Q: The target is a BadM/Rrf2 family transcriptional regulator from Opitutae.

Target sequence: MELTSFTDYSLRVLIYLTHDRERLSSIDELAEFYGLSRHHVAKIVKRLADLGYLETLRGKNGGLRLGAEPESINIAEVIKGTEPHFNLVECMGGASDTACMIDGHCKLKGALAVARSHFFKHLAEYSLADVALTEDSSRAVGLDV

Starting minibinder: GPLPTKDELDAQLERIDDLVDVFRESGSAADLAAVRAAQDEADDMLIAIMSHLTDEDFDRFYDEAERLDAKLERAKAEQ

A: Every structure and outcome here is predicted by computer, with no binding measured.

Q: The first candidate swaps L46H, I47K and Y62E into the binder. Leu46 grazes the target's His39, Ile47 rests on its Ile27 and Arg38, and Tyr62 on its His39, His40 and Lys43. What happens?

A: It comes out far behind in the prediction, with no reliable docking, so the start remains the reference. Trading greasy and aromatic side chains for polar ones probably costs packing, but no single swap can be blamed.

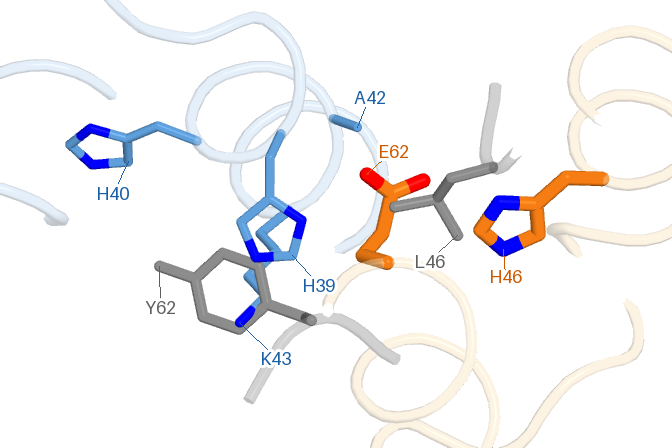
Y62E and L46H near target His39, His40, Ala42 and Lys43, with old side chains gray, new ones orange and target residues blue. Here and below, any dashes link polar atoms that lie close in one sampled model; the text counts only contacts that most of the models share.

Q: What about F58Y? Binder Phe58 lies against the target's Ala42, Lys43 and Lys46.

A: The prediction puts it behind. Tyrosine hydrogen-bonds to the target backbone at His39 and Lys43, but loses Ala42. Accommodating the hydroxyl may pull the ring from a snugger seat.

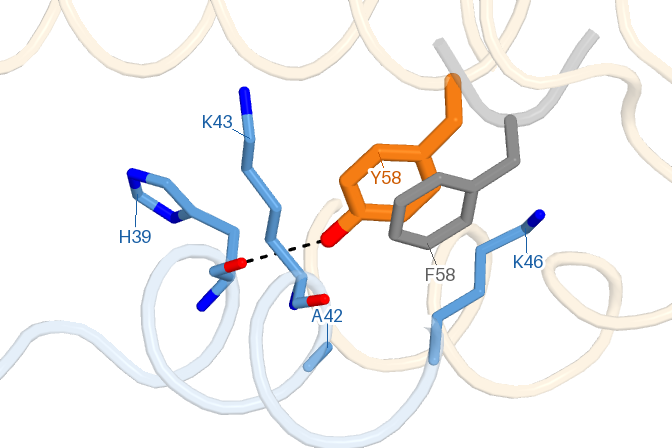
F58Y beside target His39, Ala42, Lys43 and Lys46.

Q: And V20I, E25R and D40N? Val20 and Glu25, in the binder's first helix, have no lasting target contact. Asp40, in the second, forms a salt bridge and a backbone hydrogen bond with target Arg38.

A: This candidate comes out ahead and becomes the reference. Asn40 keeps the backbone bond and replaces the salt bridge with a hydrogen bond, while Ile20 and Arg25 make no steady contact. A neutral partner seems acceptable here, though the contacts don't explain the gain.

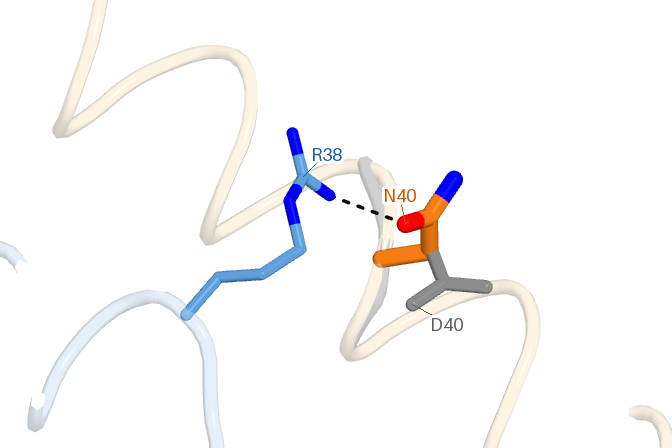
D40N beside target Arg38.

Q: Next are L46R, M50W and D69S. Binder Leu46 brushes target His39, Met50 sits on target Ala42, and Asp69 hydrogen-bonds to that same histidine.

A: Together they fall far behind, and the model cannot place the binder with confidence. Added bulk, positive charge near a basic surface or the lost carboxylate could each contribute.

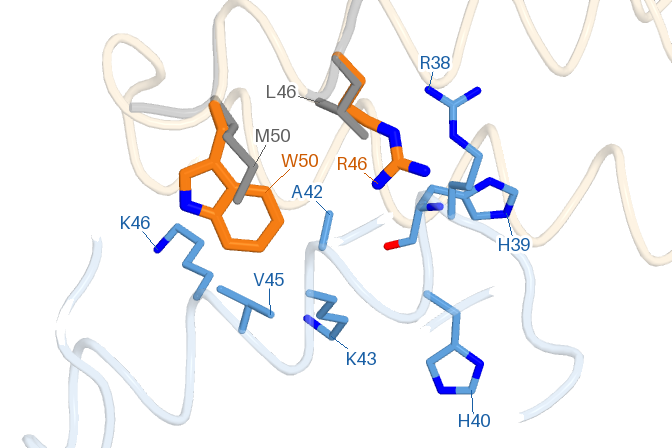
M50W and L46R, overlaid on the earlier pose, near target Arg38, His39, His40, Ala42, Lys43 and Lys46.

Q: How do I47L and M50A fare? The old side chains cover the target's Ile27, Arg38 and Ala42.

A: Far behind in the prediction, without a dependable pose. Leucine branches differently from isoleucine and alanine is much shorter than methionine, so greasiness alone may not be enough to fit this patch.

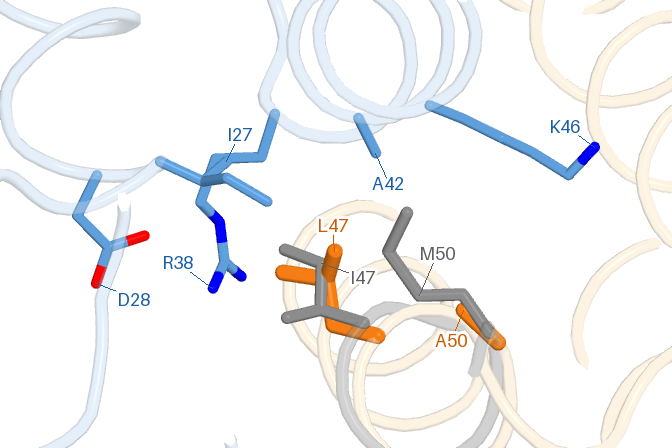
I47L and M50A near target Ile27, Asp28, Arg38, Ala42 and Lys46.

Q: D44H changes a binder aspartate that is salt-bridged to target Arg38. How does it do?

A: That one swap leaves it far behind, its docking uncertain. Histidine cannot supply a negative charge, which Arg38 appears to need from this position.

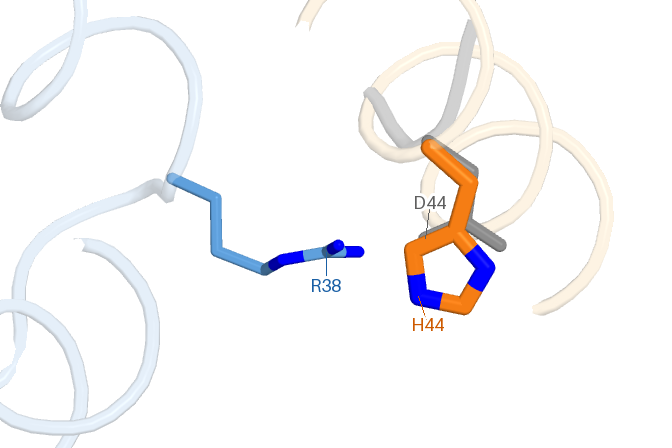
D44H, overlaid on the earlier pose, beside target Arg38.

Q: In the binder's third helix, Tyr62 now leans on target His39 and Lys43. What does Y62W do?

A: It comes out far behind, and no convincing complex emerges. The double ring may be too large or the wrong shape for the space.

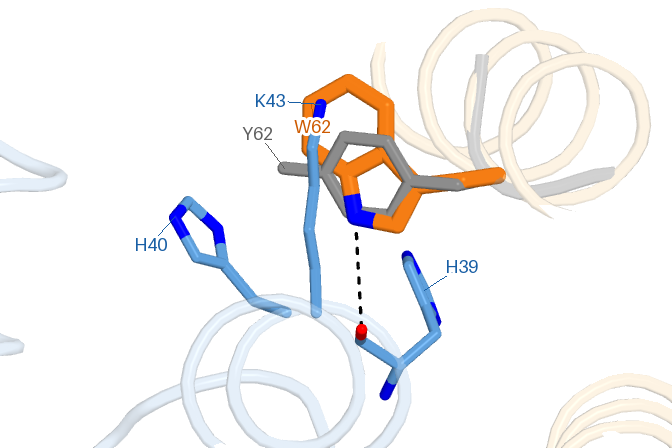
Y62W near target His39, His40 and Lys43.

Q: Consider D43Q, M50Q and E66M. Binder Asp43 nestles against target Arg38 and His39, Met50 meets target Ala42, and both Asp43 and Glu66 hydrogen-bond to His39.

A: The prediction places this candidate far behind and settles on no trustworthy pose. Removing acids around His39 and making position 50 polar are both plausible causes.

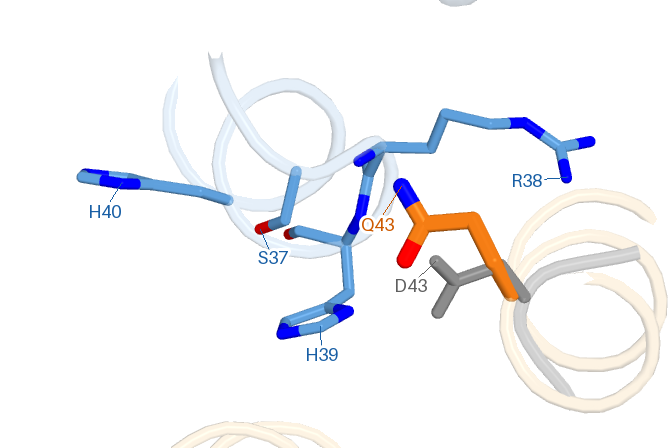
D43Q, overlaid on the earlier pose, near target Ser37, Arg38, His39 and His40.

Q: What if Y62H replaces the tyrosine lying on target His39 and Lys43?

A: It comes out behind. Histidine touches the same residues, but binder Glu66 loses its bond to His39. With both smaller and larger rings trailing, tyrosine's size seems well matched.

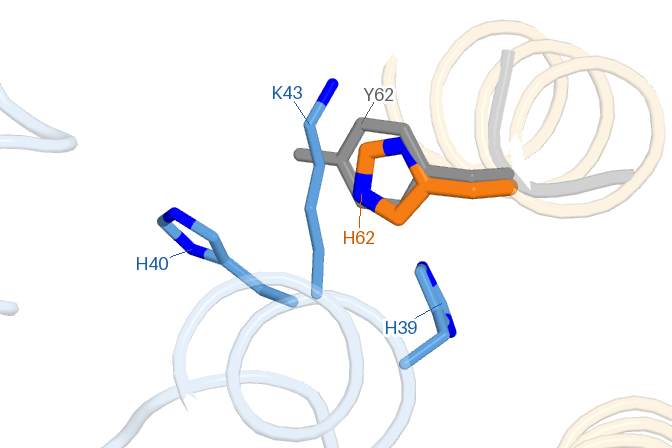
Y62H near target His39, His40 and Lys43.

Q: And D69I, where the binder's aspartate hydrogen-bonds to target His39?

A: Far behind is where it lands, with the binder's placement in doubt. Isoleucine's side chain cannot hydrogen-bond, which suggests that the aspartate is an anchor.

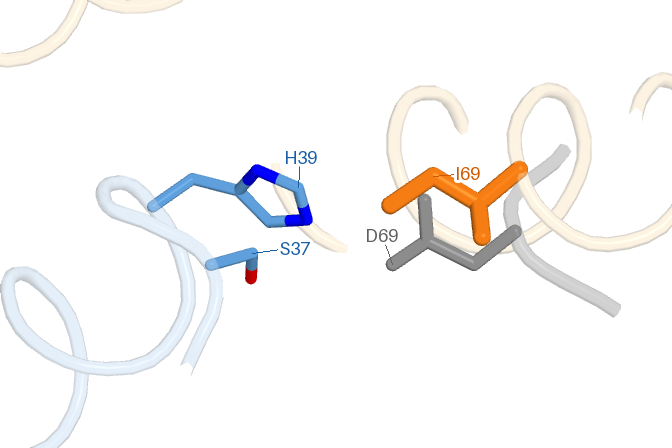
D69I near target Ser37 and His39.

Q: Another candidate combines I47L, D59E and A65D. On the target, Ile47 contacts Ile27 and Arg38, Asp59 pairs with Lys43, and Ala65 touches His39.

A: It comes out far behind, again lacking a credible pose. I47L now appears in two such candidates, making it suspect, but a lengthened acid at 59 or a new charge at 65 could also matter.

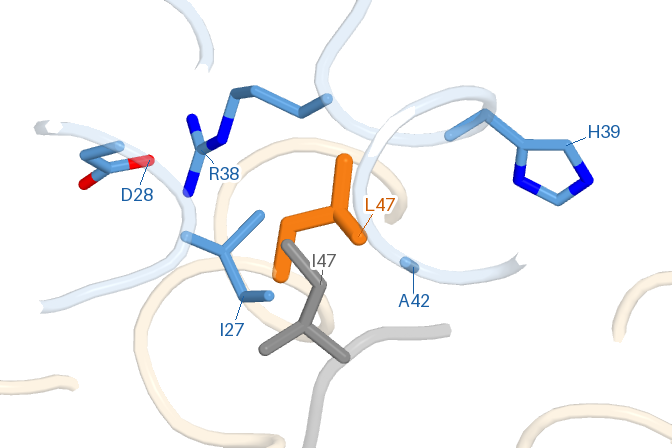
I47L near target Ile27, Asp28, Arg38, His39 and Ala42.

Q: What about A65F, enlarging the alanine that touches target His39?

A: The prediction puts it ahead, making it the reference. Phe65 lies against His39, and binder Leu46 now does too, although Glu66 loses its hydrogen bond. A flat, nonpolar ring probably encloses the histidine better than a methyl group.

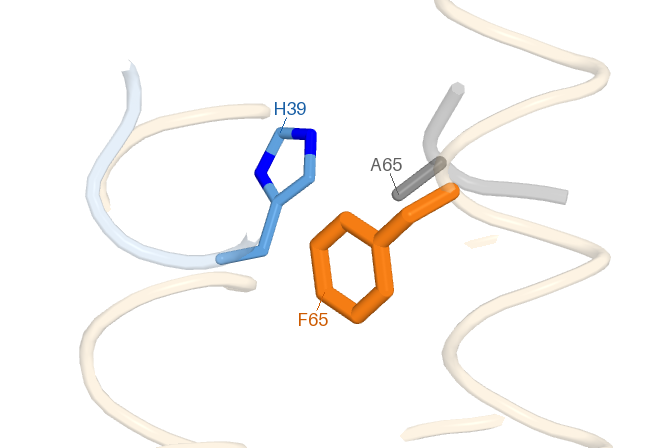
A65F beside target His39.

Q: Now S51W and E66V. Binder Ser51 touches target Arg58, with a backbone hydrogen bond, while Glu66 only skims the target's His39 and His40.

A: This pair comes out ahead and is carried forward. Trp51 keeps the backbone bond and spreads over the target's Val45, Lys46, Ala49, Thr56 and Arg58, while Val66 has no lasting contact. Covering that partly greasy surface is the likely benefit, though the swaps are not tested separately.

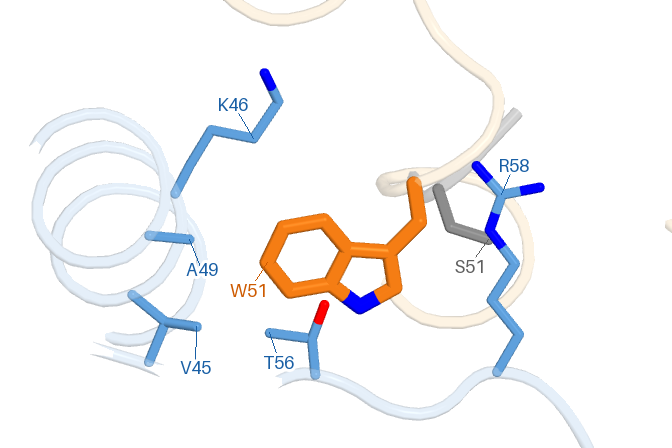
S51W with target Val45, Lys46, Ala49, Thr56 and Arg58.

Q: Does D18S matter? Asp18, in the binder's first helix, makes no steady contact with the target.

A: It comes out about level, so the reference stands. Serine makes none either, which probably explains the indifference.

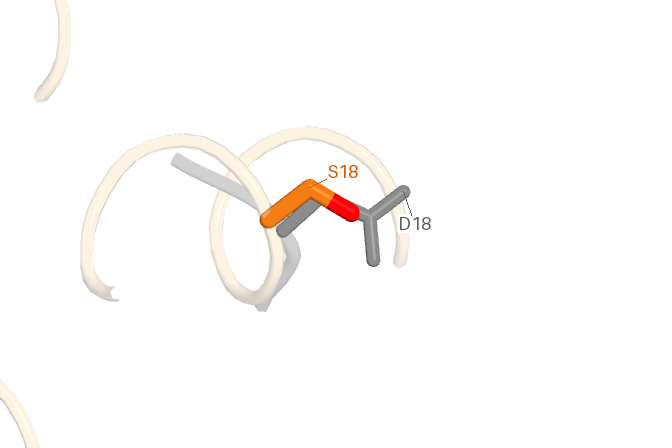
D18S, with no target residue close enough to draw.

Q: Binder Phe65 rests on target His39. How does F65W compare?

A: It drops far behind in the prediction. Tryptophan keeps that contact and adds a hydrogen bond, but binder Asp43 no longer packs against His39. Position 65 seems to have room for one ring, while two may disturb the neighbors.

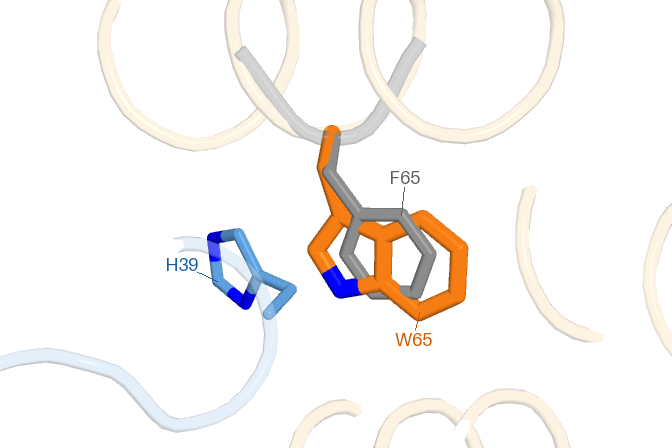
F65W beside target His39.

Q: Take D44S, L46P and D59K. Asp44 and Asp59 form salt bridges to the target's Arg38 and Lys43, and Leu46 lies on its His39.

A: The candidate comes out far behind, with no secure docking. Each swap is a possible cause: serine removes a charge, proline tends to break helices, and lysine puts like charges together.

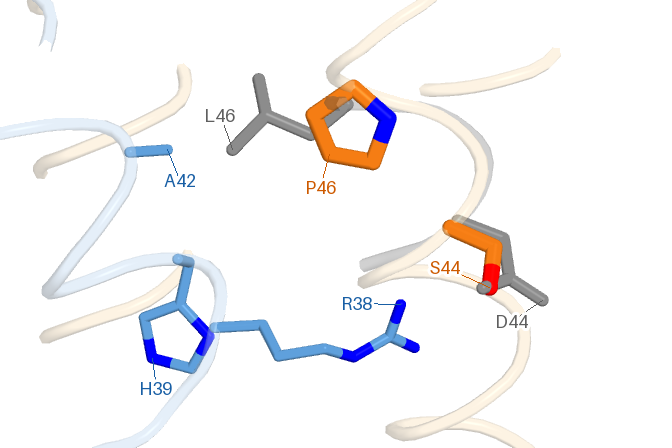
L46P and D44S, overlaid on the earlier pose, near target Arg38, His39 and Ala42.

Q: And I47T with W51S? Ile47 sits on target Ile27 and Arg38, and Trp51 covers the target's Val45, Lys46, Ala49, Thr56 and Arg58.

A: Behind, in this prediction. Thr47 hardly reaches its partners and Ser51 retains only Arg58. Binder Asp43 gains a hydrogen bond to the backbone of target His39, but that apparently cannot offset the lost packing.

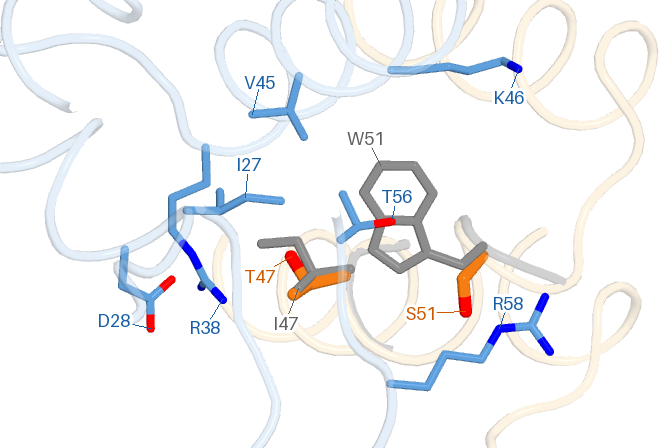
W51S and I47T near target Ile27, Arg38, Val45, Lys46, Thr56 and Arg58.

Q: Which design is best overall?

A: The one carrying V20I, E25R, D40N, S51W, A65F and E66V. It comes out far ahead of the start, with a confidently predicted interface.

Its sequence: GPLPTKDELDAQLERIDDLIDVFRRSGSAADLAAVRAAQNEADDMLIAIMWHLTDEDFDRFYDEFVRLDAKLERAKAEQ

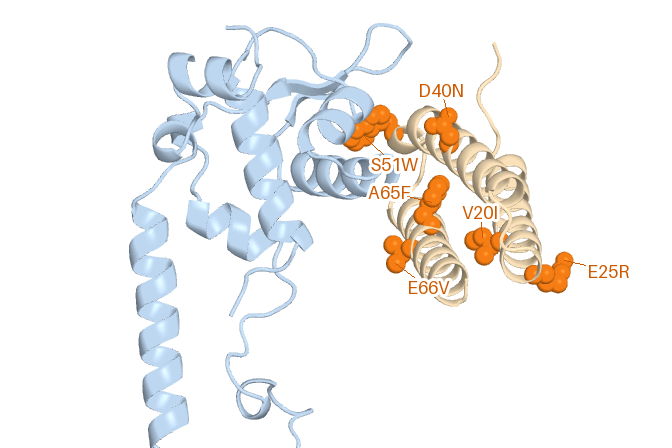
The final complex, with the target pale blue, the binder pale orange and side chains changed from the start as orange spheres.

Q: What does this target want from a binder?

A: The predictions favor close packing and acidic partners, supplied by the binder's second and third helices. Target His39 is surrounded by Leu46, Tyr62 and Phe65, with hydrogen bonds from Asp43 and Asp69. Target Arg38 takes an acid at 44 and accepts asparagine at 40. Binder Asp55 and Asp59 pair with target Lys46 and Lys43, though neither is tested alone.

Nonpolar shape also seems to matter. The predictions favor Phe58 over the target's Ala42, Ile47 and Met50 along its Ile27, and Trp51 across the patch from its Val45 to Arg58, with support for these last three coming only from combined swaps.

They argue against tryptophan at 62 or 65, histidine at 62, tyrosine at 58, and giving up the aspartates at 44 and 69. An extra hydrogen bond is no guarantee of progress, since candidates that gain one while losing packing come out behind.